# Reading an Aromatic, Lysine-Rich Surface with a Nanobody

How does a binder hold a surface that is both greasy and charged? The site studied here, on the TUDOR domain of a hypervirulence associated protein from the Enterobacter cloacae complex, displays Trp11, Trp30, Tyr32, Phe54, Tyr55 and Tyr56. Around these rings lie the basic residues Lys22, Lys33, Arg37, Lys51 and Lys53, with Glu28 as a lone acid among them. A binder must cover the rings and also answer the charge.

Target sequence: MEFKKGDVVTWSSQAAGSWKTKTGVITEVWEYKKQTRYTVKVDPKEGSTAKPKFYYPRTSALQKVS

The binder is a nanobody, numbered sequentially along the chain shown.

Starting binder sequence: DVQLVESGGGLVQAGGSLRVSCAASGRGFIIITMGWFRQAPGKEREFVAAIRWPGGSTYYADSVKGRFTISRDSAKNTVYLQMNSLKPEDTAVYYCAAEVLRESDYDYGFVGYDYWGQGTQVTVSS

The two are predicted to dock like this:
Amino acid sequence: MEFKKGDVVTWSSQAAGSWKTKTGVITEVWEYKKQTRYTVKVDPKEGSTAKPKFYYPRTSALQKVS
Amino acid sequence: DVQLVESGGGLVQAGGSLRVSCAASGRGFIIITMGWFRQAPGKEREFVAAIRWPGGSTYYADSVKGRFTISRDSAKNTVYLQMNSLKPEDTAVYYCAAEVLRESDYDYGFVGYDYWGQGTQVTVSS
């Protein structure tokens, strides 16, 4: 399973006993210990003044949004 | 955790050059960004330069563009700041800072710098 810069991806993770689902755009593709890793930019909700956040999910957690 | 140690500060005449370095040590972390901030007496700490480990992208404050160059040695977890054409206005304590991902933290990003060095003095005489 491979992704590229510009792909829109989604993933879920557990926080405080509940699953949270995030969607973002891959902005960097890099390697760590011979495994491909991705930087995912998540924009704030429309109308928010918050800054974008960057996440580094494991490749196995990512699914491409067609 | 992560410890940052700066070195290379000192006194230099205006127009001169100086190179400062910062080594990151510790276990269980992945460096995302390392950079430099500075604080002059009576002023707020300000951003100087940063380099991302993924991709190697560099960023500079407008006041230092063209004079300062940030670089890295990924094998040694070390960042360097080459400061050329120094001005008295560059006099400050220079702090190394790092944004890291713990190997056990899988899908969280850090916004901002989590670790800071003790600082190294750079003094530029006129």
């Amino acid at each position: 399973m491979e992704f590229k810069k510009g792909d829109v991806v989604t993933w879920s993770s557990q926080a405080a006993g509940s699953w949270k689902t995030k969607t973002g755009v891959i902005t960097e593709v890099w390697e760590y210990k011979k495994q491909t890793r991705y930087t995912v930019k998540v924009d704030p909700k429309e109308g928010s003044t918050a800054k974008p956040k960057f996440y580094y999910p494991r490749t196995s957690a990512l699914q491409k949004v067609s | 955790d992560v410890q940052l140690v700066e070195s290379g500060g000192g006194l230099v005449q205006a127009g001169g050059s100086l190179r400062v370095s910062c080594a990151a040590s510790g276990r269980g972390f992945i460096i995302i960004t390392m950079g430099w901030f500075r604080q002059a007496p009576g002023k707020e700490r300000e951003f100087v330069a940063a380099i991302r480990w993924p991709g190697g992208s560099t960023y500079y404050a407008d006041s230092v563009k063209g004079r300062f160059t940030i670089s890295r040695d990924s094998a040694k977890n070390t960042v360097y700041l080459q400061m050329n054409s120094l001005k008295p206005e560059d006099t400050a304590v220079y702090y190394c800072a790092a944004e890291v991902l713990r190997e056990s933290d899988y899908d969280y990003g850090f916004v901002g710098y989590d670790y800071w060095g003790q600082g190294t003095q750079v003094t530029v005489s006129s």

Structures and binding effects alike are a prediction model's reasonable guesses, not measurements.

In the starting model, binder Ile30 and Ile32 (CDR1) and Pro54 (CDR2) lie against target Trp30, while binder Arg52 pairs with target Glu28. From CDR3, binder Leu101 meets target Tyr56, and binder Glu103 reaches target Tyr32 and Lys33. Each step below tests substitutions on the parent sequence, the best design so far.

## The Trp30 face and the lysine edge

What happens with P54H/V111D? Binder Pro54 rests on target Trp30, whereas binder Val111, late in CDR3, has no steady target contact.

Result: The double mutant is more likely to bind, by the model, and becomes the parent sequence. His54 stays on target Trp30, and Asp111 lightly touches target Lys51, Pro52 and Lys53. An acid beside lysines is a plausible benefit, but the two substitutions are not separated.

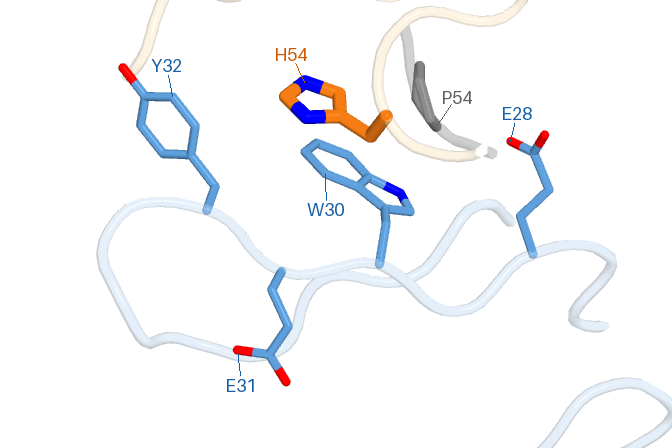
Close-up of P54H near target Glu28, Trp30, Glu31 and Tyr32, with the old side chain gray, the new one orange and target residues blue. In every panel, a dashed line is a polar contact in that particular model; the description keeps to bonds found in a majority of the models.

How much rides on binder Glu103 in CDR3? It hydrogen-bonds to target Tyr32 and forms a salt bridge with target Lys33. The substitution is E103S.

Result: Predicted binding is about unchanged, and the parent sequence stays. Ser103 makes no steady target contact, so the lost interactions would suggest a cost that the model does not report. The contacts do not explain why.

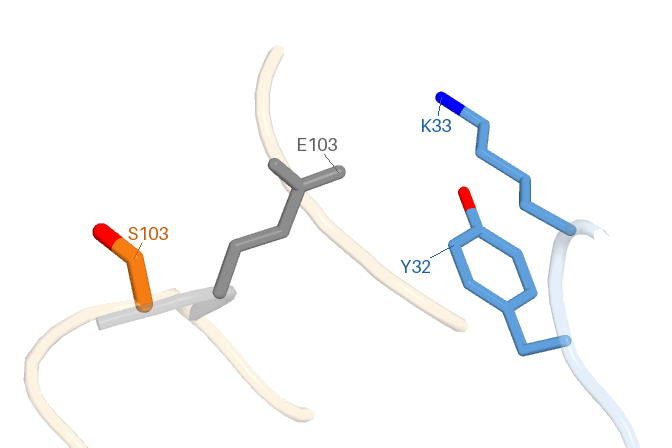
Close-up of E103S with target Tyr32 and Lys33.

## The CDR1 side of the aromatic patch

Can polar side chains serve where the binder is greasy? I30Q/L101D changes binder Ile30, which packs against target Trp30 and Tyr32, and binder Leu101, which packs against target Tyr56.

Result: The pair is predicted to diminish binding greatly, so it is dropped. The model offers no dependable placement for either new side chain. Putting polar and charged groups among aromatic rings is a likely reason, though this step cannot divide the blame.

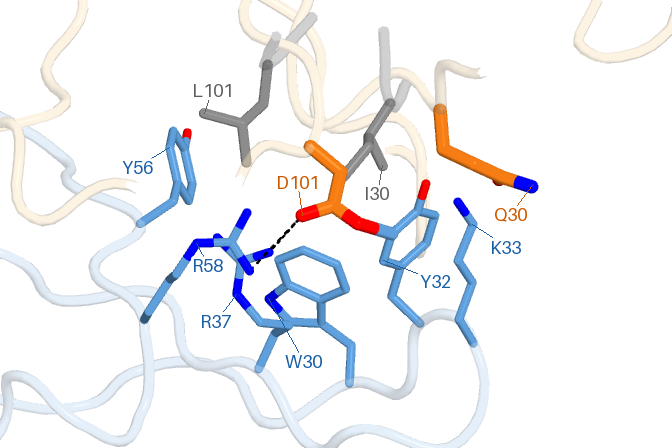
Close-up of I30Q/L101D with target Trp30, Tyr32, Lys33, Arg37, Tyr56 and Arg58.

What does position 30 do alone? I30K replaces the same binder isoleucine, on target Trp30 and Tyr32, with a long, positively charged side chain.

Result: By the model, this variant is far less likely to bind, and the parent sequence stays. Again the new residue has no trustworthy pose. With a single substitution, the predicted loss belongs to position 30, probably because a charge replaces a greasy contact.

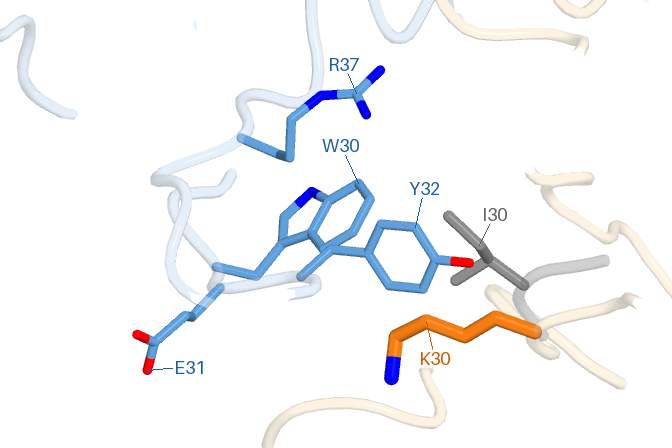
Close-up of I30K with target Trp30, Glu31, Tyr32 and Arg37.

## CDR3 from Arg58 to Tyr56

How does CDR3 take two new charges? Y106R/G109D alters binder Tyr106, packed against target Pro57 and Arg58, and binder Gly109, which lightly touches target Lys53, Phe54 and Tyr55.

Result: Binding is predicted to weaken, and neither substitution is kept. The new contacts cannot be read with confidence. Arg106 would bring positive charge near target Arg58, a possible penalty, but Asp109 changes at the same time.

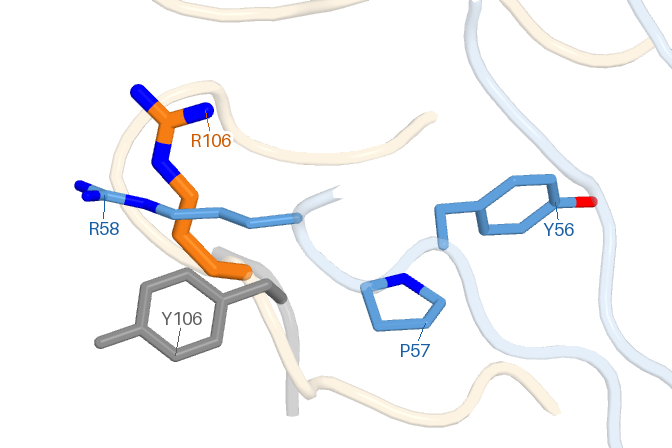
Close-up of Y106R, laid onto the earlier design's pose, with target Tyr56, Pro57 and Arg58.

Does binder position 110 need phenylalanine? Phe110 packs against target Tyr56 and shares a backbone-to-backbone hydrogen bond with target Phe54. The substitution is F110H.

Result: F110H is predicted to boost binding and joins the parent sequence. His110 keeps both contacts, while binder Asp107 loses a salt bridge with target Lys22. Histidine retains an aromatic ring, which fits the preserved packing, but the contacts do not show where the gain arises.

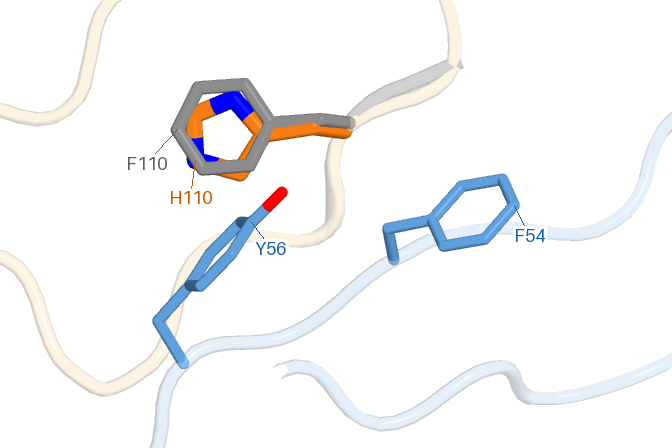
Close-up of F110H with target Phe54 and Tyr56.

What if two greasy side chains change shape but stay greasy? I32M/L101I acts on binder Ile32, set against target Trp30 and Tyr56, and binder Leu101, set against target Tyr56.

Result: This pair is more likely to bind, by the model, and is carried forward. Met32 keeps both partners; Ile101 keeps target Tyr56 and adds target Trp30. Binder Glu99 also gains a hydrogen bond to target Tyr56. Broader greasy contact may help, with the credit shared.

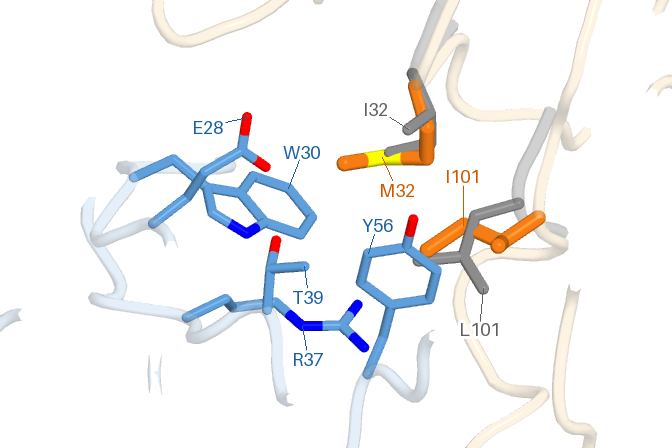
Close-up of I32M/L101I with target Glu28, Trp30, Arg37, Thr39 and Tyr56.

## The middle of CDR3

Do the acids of CDR3 matter? D107R/D111G replaces binder Asp107, which packs against target Ser13, and binder Asp111, which packs against target Lys53.

Result: Predicted binding falls sharply, and the parent sequence stays. Arg107 only grazes target Tyr55, Gly111 has no steady contact, and binder His110 loses its links to target Phe54 and Tyr56. Removing two acids near a basic surface is a likely cost, though the shares are unknown.

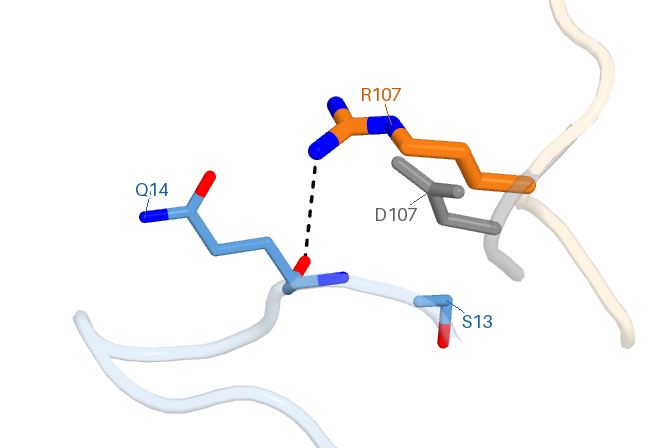
Close-up of D107R with target Ser13 and Gln14.

Would more grease help here? D105L/Y106F changes binder Asp105, in slight contact with target Tyr56, and binder Tyr106, packed against target Arg37, Pro57 and Arg58.

Result: The model rates this pair far less likely to bind, and it is set aside. Leu105 has no steady contact, yet Phe106 packs against target Trp30, Tyr32 and Arg37, and binder Asp107 gains a salt bridge with target Arg58. These contacts do not account for the drop.

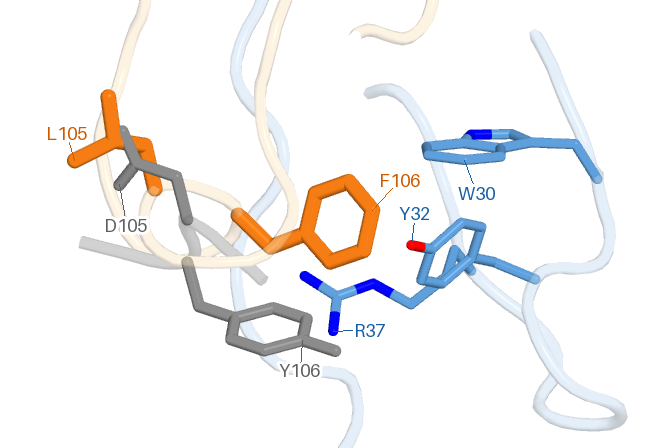
Close-up of D105L/Y106F, with the old binder laid onto the new pose, and target Trp30, Tyr32 and Arg37.

Is there room for a side chain at binder position 109? Gly109 lightly touches target Lys53, Phe54 and Tyr55. The substitution is G109L.

Result: G109L is predicted to diminish binding greatly and is not kept. Leu109 still only brushes target Phe54 and Tyr55, and neighboring His110 loses its backbone hydrogen bond with target Phe54. The added bulk probably disturbs this close approach.

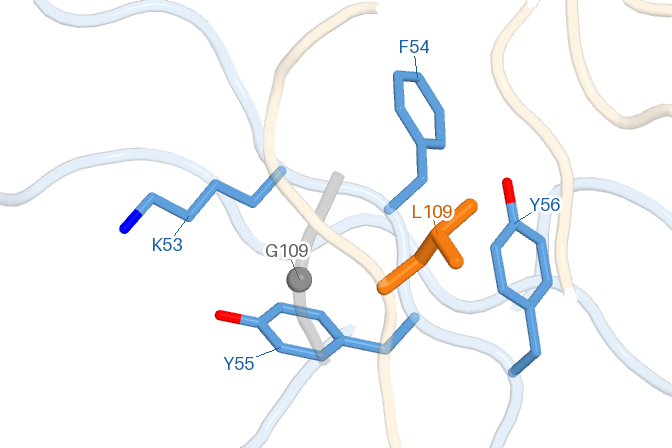
Close-up of G109L with target Lys53, Phe54, Tyr55 and Tyr56.

What follows from E103T/Y106R? Binder Glu103 contacts target Tyr32, forms a salt bridge with target Lys33 and makes a backbone hydrogen bond to target Arg37. Binder Tyr106 packs against target Arg37, Pro57 and Arg58.

Result: By the model, binding is much less likely, and the parent sequence stays. Thr103 keeps only its packing on target Tyr32, and Arg106 barely reaches target Arg58. Like charges at 106 may contribute, but the step does not isolate them.

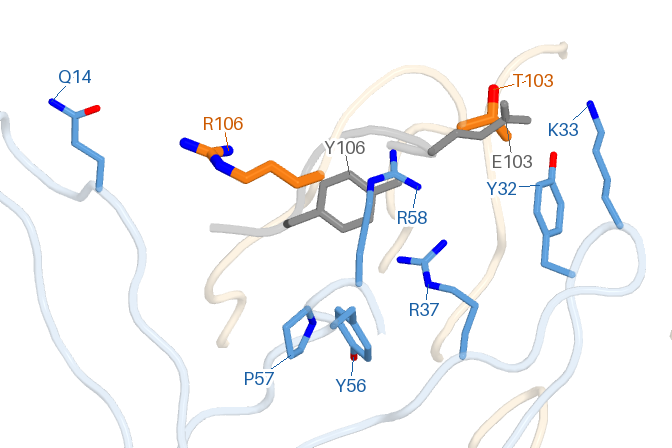
Close-up of E103T/Y106R with target Gln14, Tyr32, Lys33, Arg37, Tyr56, Pro57 and Arg58.

Can a stiffer residue replace the glycine? Y108L/G109P changes binder Tyr108, which skims target Phe54 and Tyr55, and binder Gly109, which skims target Lys53, Phe54 and Tyr55.

Result: The pair is predicted to diminish binding, so it is dropped. Leu108 touches as lightly as before, while Pro109 packs more firmly on target Lys53 and Tyr55. More contact does not bring better predicted binding; proline's rigidity is one possible reason.

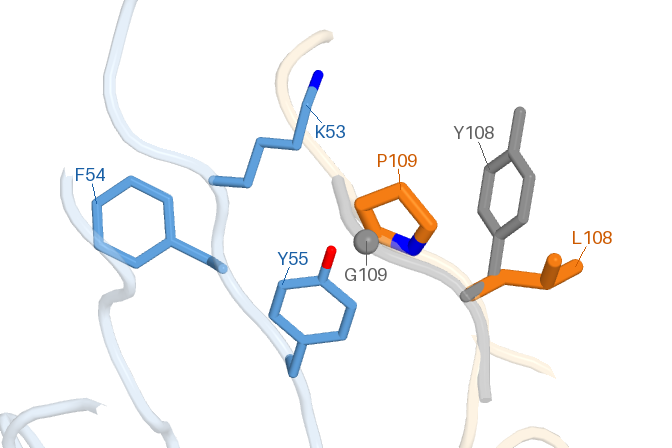
Close-up of Y108L/G109P with target Lys53, Phe54 and Tyr55.

## Position 101 and the stretch beside Tyr55

What does a large aromatic do at binder position 101? I101W/Y113F replaces Ile101, packed against target Trp30 and Tyr56, and Tyr113, which has no steady target contact.

Result: Together they are predicted to boost binding, and both enter the parent sequence. Trp101 spans target Trp30, Tyr32, Arg37 and Tyr56, while Phe113 remains without steady contact. The wide aromatic surface of tryptophan is the likelier source of the gain, though it is not tested alone.

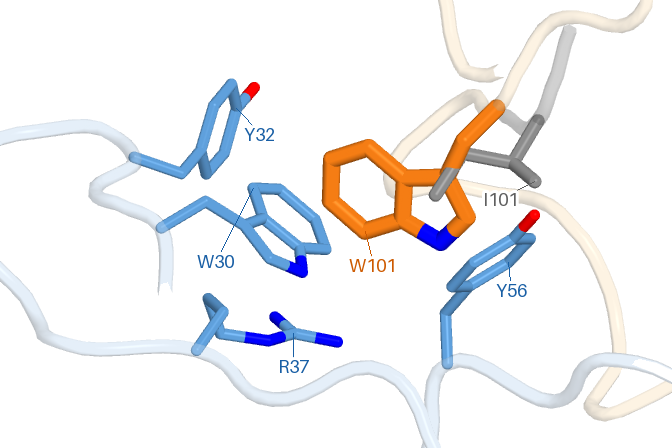
Close-up of I101W with target Trp30, Tyr32, Arg37 and Tyr56.

Is the ring of binder Tyr108 needed? It lightly touches target Phe54 and Tyr55. The substitution is Y108S.

Result: The model sees essentially no change, and the parent sequence stays. Ser108 makes the same slight contacts, so the ring probably contributes little.

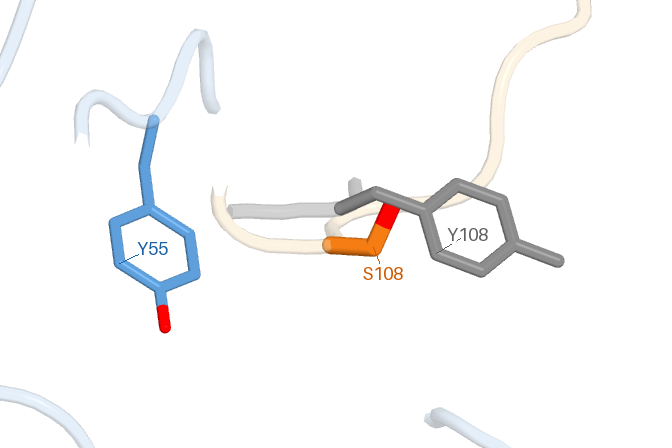
Close-up of Y108S with target Tyr55.

Does a polar side chain suit binder position 109? Gly109 still skims target Lys53, Phe54 and Tyr55. The substitution is G109Q.

Result: G109Q is less likely to bind, by the model, and is not kept. Gln109 packs on target Lys53 and Tyr55 and hydrogen-bonds to Tyr55, but binder His110 loses its contacts with target Phe54 and Tyr56. The side chain's size may again be the difficulty.

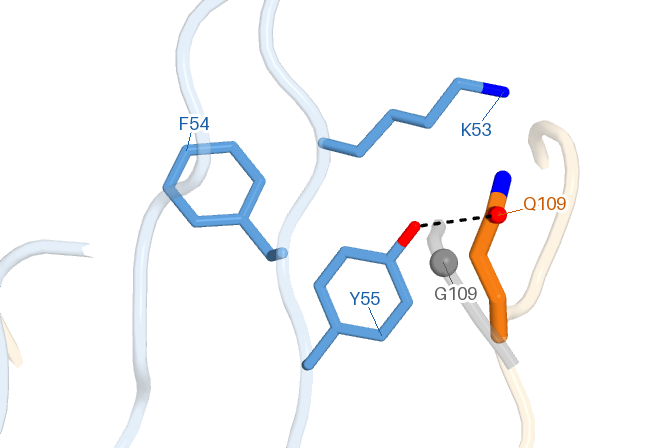
Close-up of G109Q with target Lys53, Phe54 and Tyr55.

How does an acid fare at binder position 106? Y106D/Y108S changes Tyr106, now without steady target contact, and Tyr108, in light contact with target Phe54 and Tyr55.

Result: Predicted binding holds about level, and the parent sequence is unchanged. Asp106 just touches target Gln14, and Ser108 keeps its faint contacts. With little contact to lose at either position, a flat outcome is reasonable.

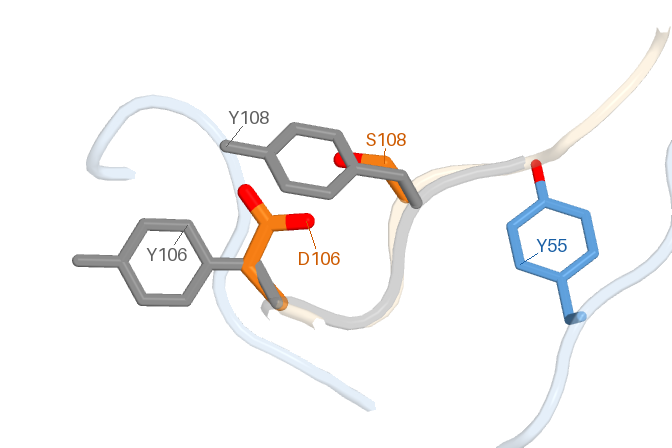
Close-up of Y106D/Y108S with target Tyr55.

The best design therefore carries P54H, V111D, F110H, I32M, L101W and Y113F relative to the start, and is predicted to bind far better than it. Confidence in its modelled interface is moderate.

Best binder sequence: DVQLVESGGGLVQAGGSLRVSCAASGRGFIIMTMGWFRQAPGKEREFVAAIRWHGGSTYYADSVKGRFTISRDSAKNTVYLQMNSLKPEDTAVYYCAAEVWRESDYDYGHDGFDYWGQGTQVTVSS

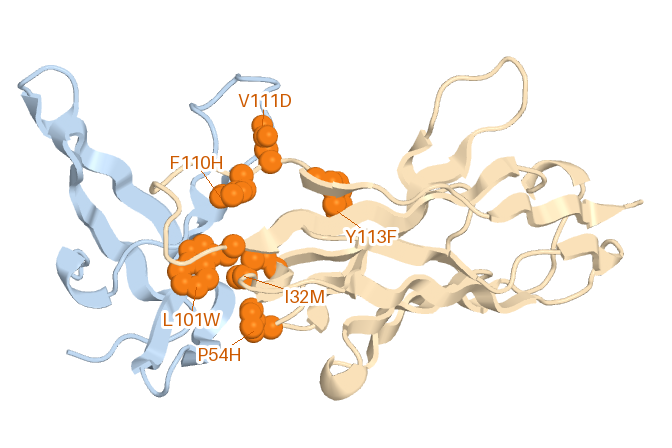
The whole complex, with target pale blue, binder pale orange and side chains that differ from the start as orange spheres.

## What this target wants from a binder

The predictions favor greasy or aromatic side chains over target Trp30, Tyr32 and Tyr56. Binder position 30 wants to stay greasy: lysine alone is predicted to be very costly there. Methionine at 32 and tryptophan at 101 suit the patch, though each arrives with a partner substitution. Histidine at 110 is favored by itself, and histidine at 54 as part of a pair.

Around the rings, acids suit the lysines. Asp111 appears in a favored pair, and losing it together with Asp107 is predicted to hurt badly. Binder Arg52 answers target Glu28 but is never varied. Glu103 makes attractive contacts, yet serine there costs little by the model, so its importance remains uncertain.

Binder position 109 is best left as glycine: leucine and glutamine are each predicted to hurt alone, and aspartate and proline do so in pairs. Arginine at 106 is worth avoiding, since both pairs containing it fare poorly, while aspartate there, tested with Y108S, is tolerated. Position 108 looks permissive to serine. The broader lesson is to fill the aromatic patch, keep acids near the lysines, and not assume that an added contact means better binding.